Interviewer: The target is a CRISPR-associated protein of the Csx3 family: MKEDVLFELEEKEKYTILSFRMEKNLVPSALYNLSPPNVNTRKGLILNGRGPIWLYAFLVHFYHPTPFLAVYDPRVGAVVIASHVPEFRPGDVLDIYLGEG

The starting binder is a nanobody, numbered sequentially along its chain: QVQLQESGGGLVQPGGSLRLSCAASGFTIYDHAMYWVRQAPEKGLEWVSTILPRSGITYYKDSVKGRFTVSRDNAKNTLYLQMNSLKPEDAAQYYCAKKAPGFLSIVGKVPEAYYRGQGTQVTVSS

Predicted complex (target, then binder):
């Protein structure tokens, strides 16, 4: 039961933060067994972690059913990637600070 | 308790400059997005600029880009707005603002819920 990607959920009043980290370099075949956690699908989701481009693409696709989905870039903020609600659209930057780590 | 106090407003001629200050207490401005917003008489609040926490990346309303510069002095816990090439349409009450906890705000818009001070008046007259 050694997981290549470690996930942590932090549910807030208006959104959920899904943080992830890896202790070593990830290879694409890790996606075969990747089981991202279930999230509250009534809230928007913010992805926060360091990882390869294809892991981010996988997670964005996996969590597309959430009301809105953003990825956190410490140089910018939480960038909305997808939205099913009129309040947000791709390219919006949410005023959220999660650190640089 | 969060407190913000704006100062530095005044009367200037078109093309003039002013530097606004916003003294903050009850929180560390380095760790929060900080906003400048303004309100002209009988108009709603208008977003002017945002500076992001830590990185200090800045965003500006299109009509003030190149004329206004937001900055901060973290040691004094103070936010600034340098306003150059002022125009009559810039005349307004200026406020600095911080998003209230638990609310979701978009950079480049007035936060849905925020703390602000009493504001400082900028008047531009020919």
């Amino acid at each position: 039961m050694k997981e290549d990607v470690l996930f942590e959920l932090e549910e807030k009043e208006k959104y959920t933060i899904l943080s992830f980290r890896m202790e070593k370099n990830l290879v694409p075949s890790a996606l075969y067994n990747l089981s991202p956690p279930n999230v509250n699908t009534r809230k928007g989701l913010i992805l926060n972690g360091r990882g390869p481009i294809w892991l981010y693409a996988f997670l964005v696709h996996f969590y597309h059913p959430t009301p809105f989905l953003a990825v956190y870039d410490p140089r910018v903020g939480a960038v909305v990637i997808a939205s099913h609600v009129p309040e947000f659209r791709p390219g919006d930057v949410l005023d959220i600070y999660l650190g640089e780590g | 308790q969060v407190q913000l106090q704006e100062s530095g407003g005044g009367l200037v001629q078109p093309g003039g400059s002013l530097r606004l200050s916003c003294a903050a207490s009850g929180f560390t401005i380095y760790d929060h997005a900080m906003y400048w917003v303004r309100q002209a008489p009988e108009k709603g609040l208008e977003w002017v600029s945002t500076i992001l926490p830590r990185s200090g990346i800045t965003y500006y309303k299109d009509s003030v880009k190149g004329r206004f510069t937001v900055s901060r002095d973290n040691a004094k816990n103070t936010l600034y707005l340098q306003m150059n090439s002022l125009k009559p349409e810039d005349a307004a009450q200026y406020y600095c603002a911080k998003k209230a906890p638990g609310f979701l705000s978009i950079v480049g818009k007035v936060p849905e819920a925020y703390y602000r001070g009493q504001g400082t008046q900028v008047t531009v007259s020919s």

Designer: Every structure and binding verdict here is a prediction from a modelled interface, not a measurement.

Interviewer: Is the binder swap Lys99→Arg, in CDR3, likely to hurt the interaction with the target?

Designer: No, the predicted interaction stays about the same. The lysine rests against the target's Asp95, and arginine forms a salt bridge with it. Both offer a long, positive side chain to an acidic partner, which may be why the new bridge brings no clear gain. Lys99 stays.

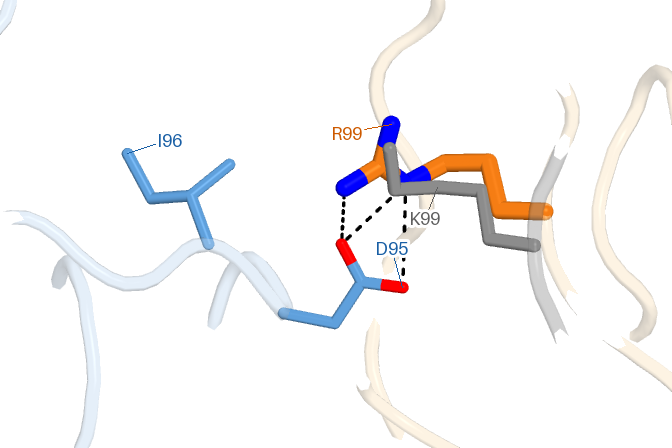
Lys99→Arg is shown with the target's Asp95 and Ile96, with the old side chain gray, the new one orange and target residues blue. In every panel, a dashed line is a polar contact in that particular model; the discussion ignores those that don't recur across predictions.

Interviewer: How does Gly102→Tyr/Ser105→Arg, both in CDR3, alter the way the binder recognises the target?

Designer: Predicted recognition worsens sharply. Before the swaps, Gly102 grazes the target's Lys14, and Ser105 makes a backbone-to-backbone hydrogen bond with the target's Asp95. The variant has no reliable placement, so its contacts are unknown. Two bulky side chains may crowd a loop that lies close to the target, but I can't separate their effects. Neither is kept.

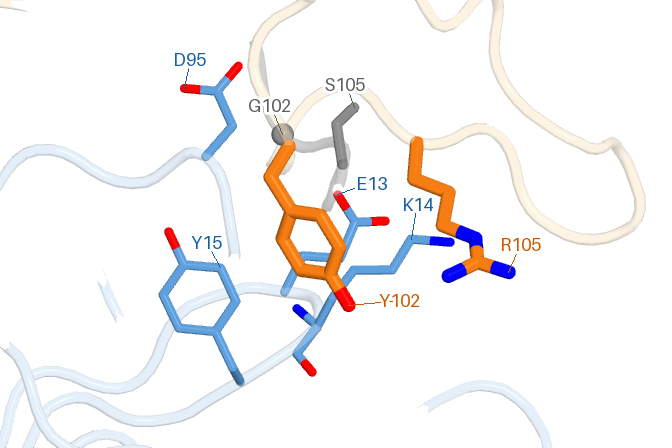
Gly102→Tyr/Ser105→Arg is laid onto the earlier design's pose, beside the target's Glu13, Lys14, Tyr15 and Asp95.

Interviewer: Is the Leu52→Ile/Ser105→Arg variant a poorer binder than the best design so far?

Designer: Yes, it is predicted to be far poorer. Leu52, in CDR2, normally lies against the target's Val76, but this variant cannot be placed with confidence either. Arg105 is common to both rounds, which makes it the suspect, though it never appears alone and isoleucine's different branching could also matter. The starting design stands.

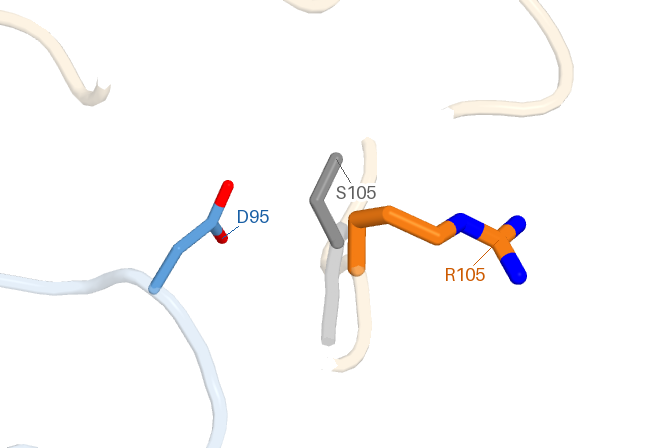
Ser105→Arg is shown beside the target's Asp95.

Interviewer: Rate Ile57→His/Ile106→Thr as positive, negative or null for affinity.

Designer: Negative, by the prediction. In CDR2, Ile57 leans on the target's Arg75, which histidine only brushes. In CDR3, Ile106 contacts the target's Phe88 and Asp92, while threonine keeps only Asp92. Losing hydrophobic contact with an aromatic ring is a plausible cost, although either swap could contribute. Both are dropped.

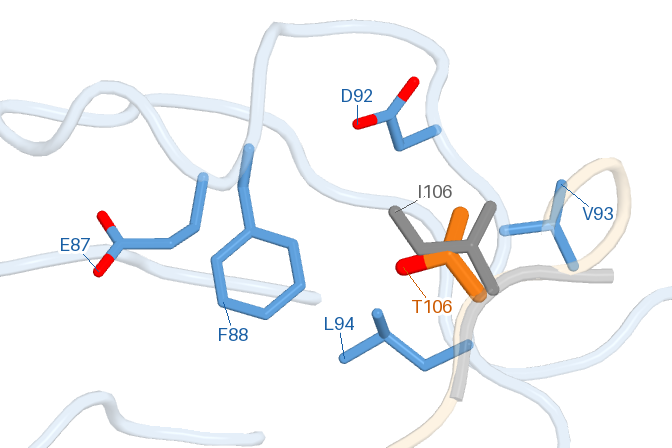
Ile106→Thr is shown with the target's Glu87, Phe88, Asp92, Val93 and Leu94.

Interviewer: Does Ala33→Asn, in CDR1, make the association with the target less stable?

Designer: Yes, the modelled association becomes less stable. Alanine hardly reaches the target's Asp95, whereas asparagine presses against it and forms a hydrogen bond. Those added contacts don't explain the loss. Perhaps burying a larger, polar group costs more than the bond returns, since the binder's Tyr35 and Lys99 already engage that aspartate. Ala33 stays.

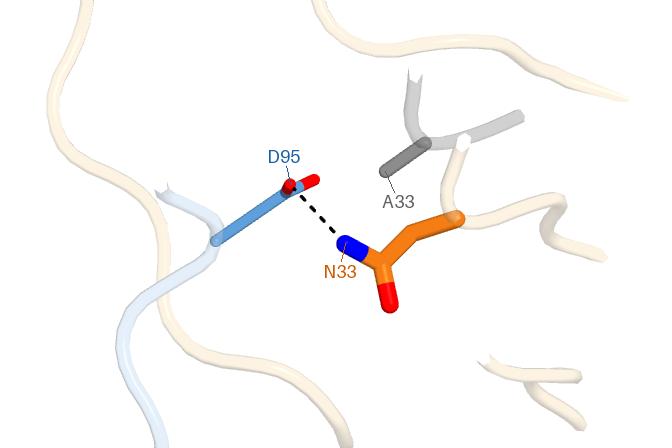
Ala33→Asn is shown beside the target's Asp95.

Interviewer: Is the Ala33→Arg variant worse at binding than the best design so far?

Designer: Yes, far worse in the prediction, and no trustworthy bound arrangement emerges. A positive charge near the target's Asp95 sounds attractive, but arginine needs much more room than alanine. Taken with the asparagine result, this suggests the position suits a small side chain, and alanine remains.

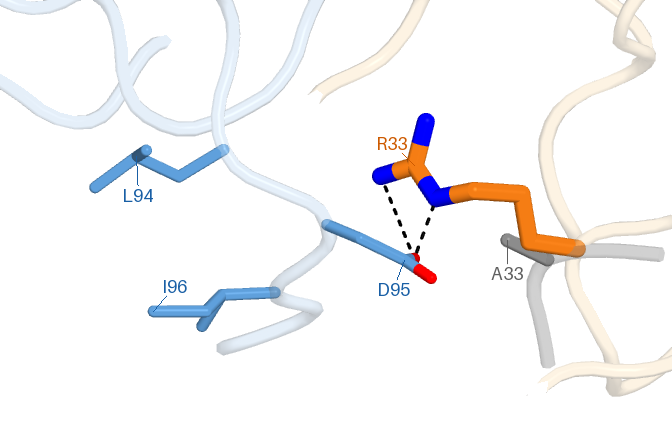
Ala33→Arg is shown with the target's Leu94, Asp95 and Ile96.

Interviewer: Is Ala33→Arg/Ser55→Glu likely to hurt the interaction?

Designer: Yes, it is expected to hurt badly. Ser55, in CDR2, starts with a glancing contact to the target's Pro74, and the variant's position is too uncertain to say what glutamate does. Arg33 alone already causes a large predicted loss, so all I can conclude is that Glu55 doesn't rescue it. Neither is kept.

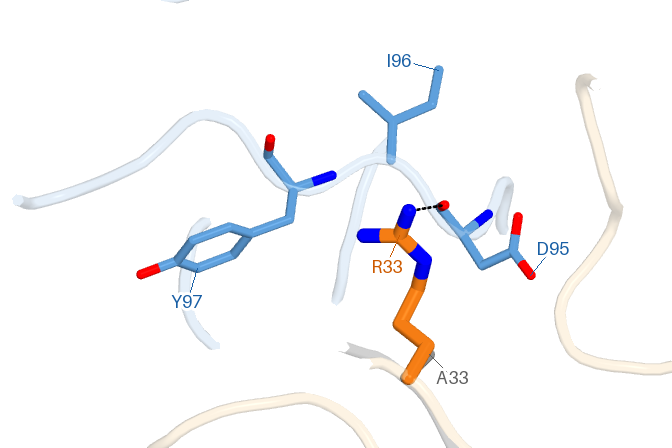
Ala33→Arg is shown with the target's Asp95, Ile96 and Tyr97.

Interviewer: How does Val107→Leu, in CDR3, alter recognition of the target?

Designer: Predicted recognition is essentially unchanged. Both residues form a backbone-to-backbone hydrogen bond with the target's Val93, and both sit against its Val93 and Asp95. The slightly longer hydrophobic side chain apparently fits without disturbing the backbone pairing, but adds nothing useful. Val107 stays.

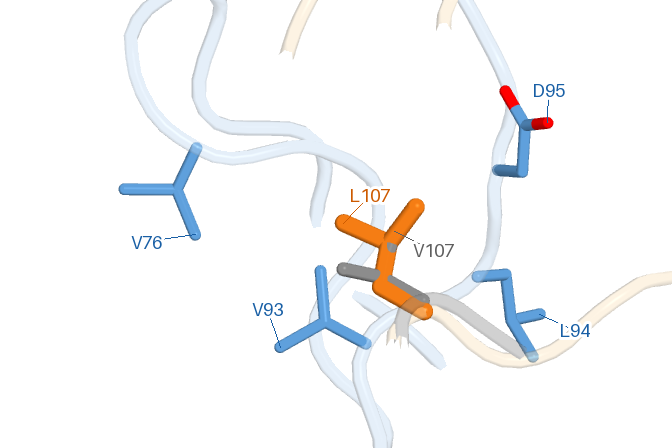
Val107→Leu is shown with the target's Val76, Val93, Leu94 and Asp95.

Interviewer: Is the Ser105→Ala variant a poorer binder than the best design so far?

Designer: No, it is predicted to be a better binder. The backbone hydrogen bond with the target's Asp95 survives, since it needs no hydroxyl, and the binder's neighbouring Leu104 gains contact with the target's Lys14. A small, nonpolar side chain may let this stretch settle more comfortably, which would also fit the poor rounds containing Arg105. Ala105 is carried forward.

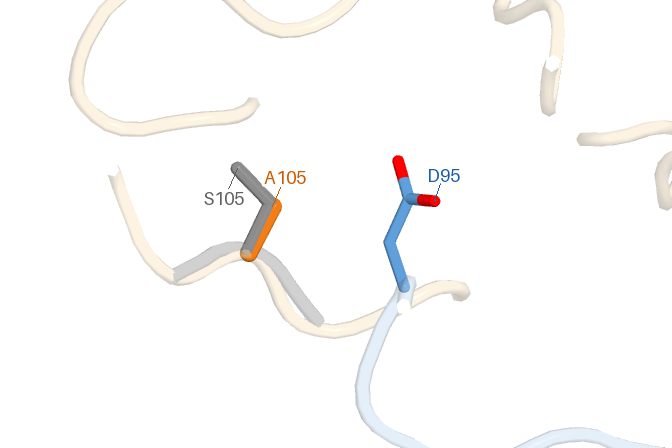
Ser105→Ala is shown beside the target's Asp95.

Interviewer: On that background, would you rate Ile57→Tyr as positive, negative or null for affinity?

Designer: Null, as far as the prediction can tell. Tyrosine gives up most of isoleucine's contact with the target's Arg75. Meanwhile, the binder's Tyr59 gains a hydrogen bond to the backbone of target Val76 and a contact with target Val93, and the binder's Leu104 trades target Lys14 for Leu94. These changes may cancel out. Ile57 stays.

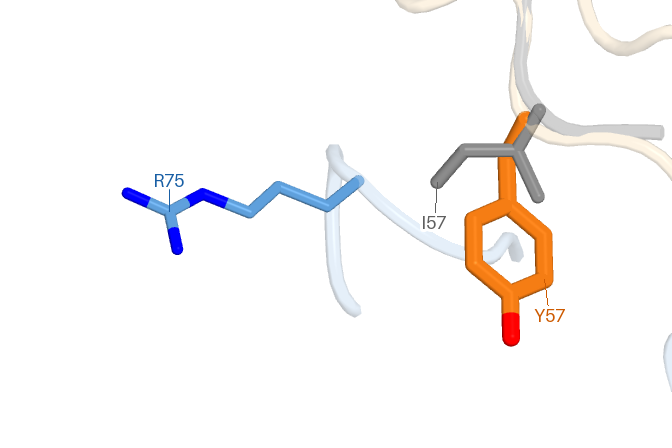
Ile57→Tyr is shown beside the target's Arg75.

Interviewer: Does Arg54→Phe, in CDR2, make the association less stable?

Designer: Yes, the computed association is less stable. Both side chains lie against the target's Tyr97, so the contacts alone don't account for it. Arginine carries a charge and can donate hydrogen bonds, and it does bond to that tyrosine in the starting model. Phenylalanine's ring offers neither, which may matter here. Arg54 is retained.

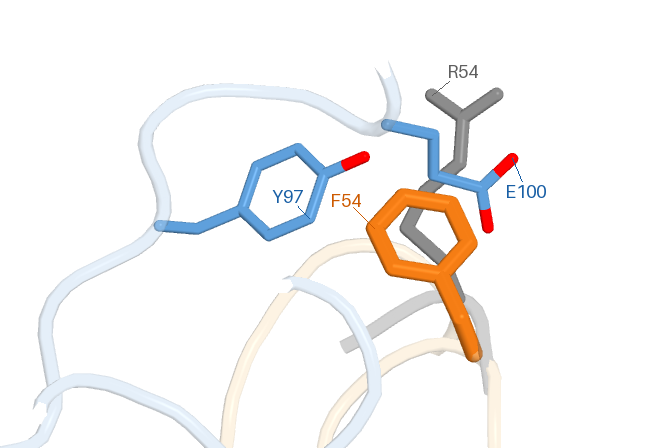
Arg54→Phe is shown with the target's Tyr97 and Glu100.

Interviewer: Is the Ile106→Trp variant worse at binding than the best design so far?

Designer: Yes, it is predicted to be much worse. Isoleucine fits against the target's Phe88 and Asp92, while tryptophan leaves no dependable model of the complex. Both neighbouring binder residues bond to the target's backbone, so there may be little freedom to shift and accommodate a large double ring. Ile106 stays.

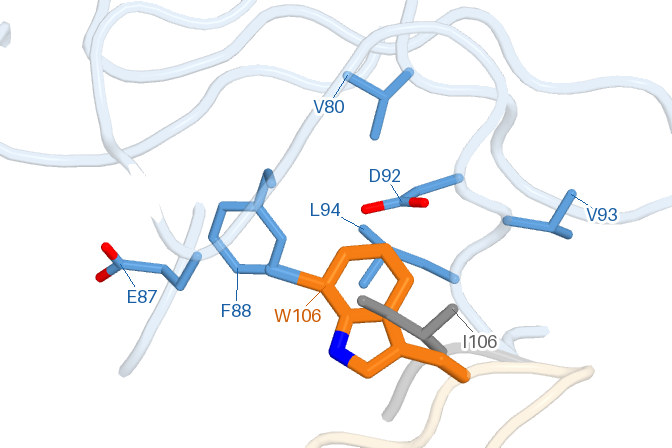
Ile106→Trp is shown with the target's Val80, Glu87, Phe88, Asp92, Val93 and Leu94.

Interviewer: Would Leu104→Tyr, in CDR3, be likely to hurt the interaction?

Designer: Yes, the predicted damage is large. Leucine nestles among the target's Lys14, Tyr15, Phe68 and Ile96, a mostly hydrophobic patch. With tyrosine, the binder finds no convincing position. I infer that the longer, rigid ring and its polar hydroxyl suit this space poorly, even with aromatic neighbours. The swap is dropped.

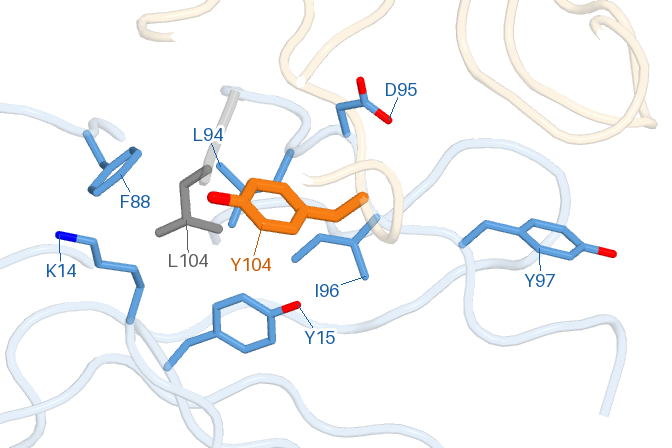
Leu104→Tyr is laid onto the earlier design's pose, beside the target's Lys14, Tyr15, Phe88, Leu94, Asp95, Ile96 and Tyr97.

Interviewer: How does Lys99→Thr change the way the binder recognises the target?

Designer: Modelled recognition worsens. Threonine replaces lysine's packing against the target's Asp95 with a hydrogen bond. That aspartate also gains a contact from the binder's Ala33 and a hydrogen bond from the backbone of its Ala105, while the binder's Leu104 loses the target's Lys14. Since arginine is tolerated at position 99, length or positive charge probably matters more than these new bonds. Lys99 stays.

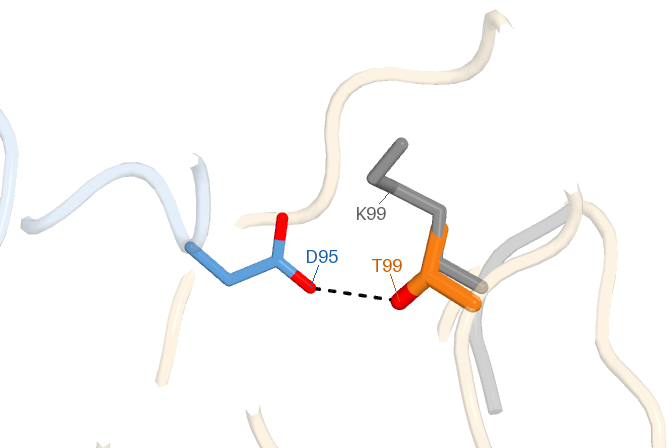
Lys99→Thr is shown beside the target's Asp95.

Interviewer: Is the Leu104→Val variant a poorer binder than the best design so far?

Designer: Yes, a poorer one, according to the prediction. On the target, valine keeps Tyr15 and picks up Leu94, but loses Lys14, Phe68 and Ile96. It is still hydrophobic, yet seems too short to fill the patch. Leucine, between valine and tyrosine in size, fares better than both and is kept.

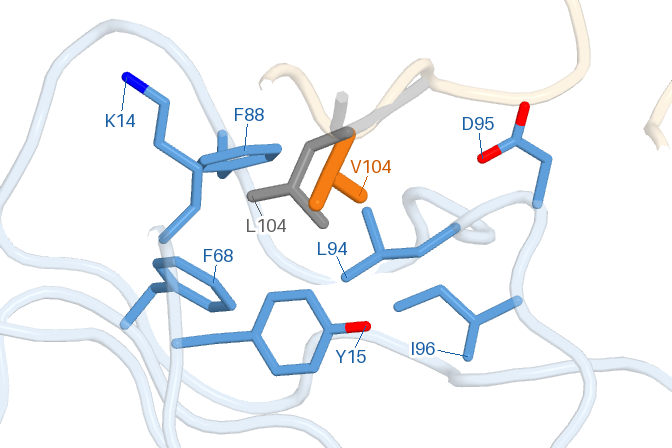
Leu104→Val is shown with the target's Lys14, Tyr15, Phe68, Phe88, Leu94, Asp95 and Ile96.

Interviewer: Rate Tyr59→Leu/Tyr114→Met as positive, negative or null for affinity.

Designer: Positive, in the prediction. Tyr59, in CDR2, only skims the target's Val76 and Val93, and leucine there makes no lasting contact. Position 114, in CDR3, has no consistent contact before or after. The binder's Leu104 exchanges target Lys14 for Leu94, but that also happens with Ile57→Tyr without a gain. The contacts therefore don't explain the improvement, and neither swap can be credited alone. Both are carried forward alongside Ala105.

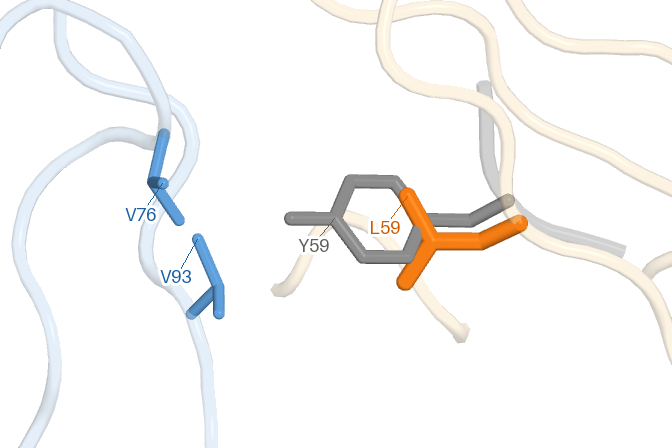
Tyr59→Leu is shown with the target's Val76 and Val93.

Interviewer: Does Gly108→Thr, in CDR3, make the association less stable?

Designer: No, the association is predicted to become more stable. Neither residue stays in touch with the target, so direct contacts offer no explanation. Glycine is unusually flexible, while threonine restricts the backbone and might steady the adjoining binder stretch from Leu104 to Val107. That is only an inference. Thr108 joins the best design so far.

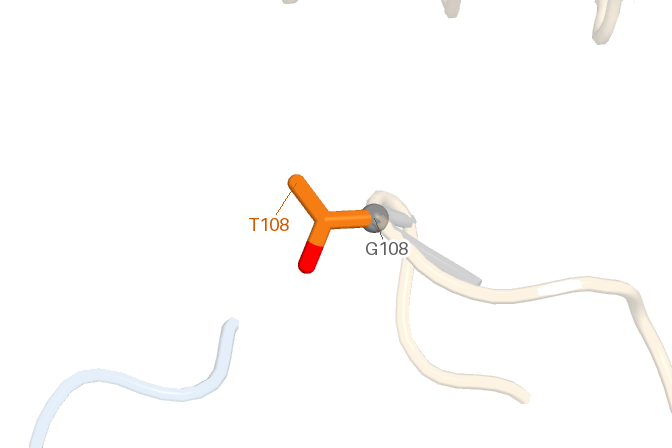
Gly108→Thr is shown with no target residue close enough to be drawn.

Interviewer: Is the Pro53→Leu variant worse at binding than the best design so far?

Designer: Yes, predicted binding is worse. Pro53, in CDR2, rests on the target's Tyr97. Leucine keeps that contact and also reaches the target's Arg75 and Val76. The binder's Asp31 now meets target Tyr97, and the binder's Arg54 gains packing and a salt bridge with target Glu100. None of that explains a loss. Proline's ring may hold the loop in a favorable shape, which could be worth more than the extra contacts. Pro53 stays.

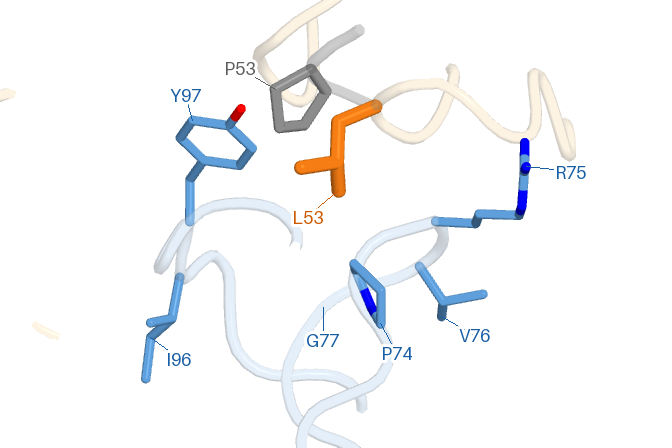
Pro53→Leu is shown with the target's Pro74, Arg75, Val76, Gly77, Ile96 and Tyr97.

Interviewer: Which design comes out best overall?

Designer: The one carrying Tyr59→Leu/Ser105→Ala/Gly108→Thr/Tyr114→Met. It is predicted to bind far better than the starting nanobody, and its interface is modelled with confidence. Its sequence is: QVQLQESGGGLVQPGGSLRLSCAASGFTIYDHAMYWVRQAPEKGLEWVSTILPRSGITLYKDSVKGRFTVSRDNAKNTLYLQMNSLKPEDAAQYYCAKKAPGFLAIVTKVPEAMYRGQGTQVTVSS

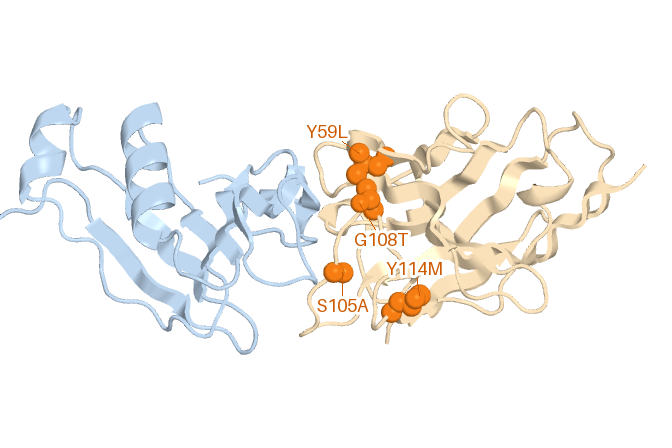
The whole final complex is shown with the target pale blue, the binder pale orange and the side chains that differ from the start as orange spheres.

Interviewer: What does this target want from a binder?

Designer: The predictions favor a CDR3 that lies along the target's strand, with the backbones of binder Ala105 and Val107 bonded to target Asp95 and Val93, respectively. Position 105 does best with a small alanine, while 107 accepts valine or leucine. Medium-sized aliphatic side chains supply the neighbouring packing: Leu104 against the target's Tyr15, Phe68, Phe88 and Ile96, and Ile106 against its Phe88 and Asp92.

Around the target's Asp95, the favored binder keeps a hydrogen bond from Tyr35, a long positive side chain at 99 and a small one at 33. In CDR2, Leu52 covers target Val76, Ser55 contacts target Arg75 and bonds to its backbone, and the rigid Pro53 and hydrogen-bonding Arg54 hold target Tyr97. Away from steady contact, the predictions also favor Thr108 and the Leu59/Met114 pair in the binder.

They argue against large aromatic rings at binder positions 104 and 106, shortening 104 or 99, enlarging 33, leucine at 53, phenylalanine at 54 and, probably, arginine at 105. Extra contacts alone are a poor guide here, since several swaps add them and still weaken predicted binding.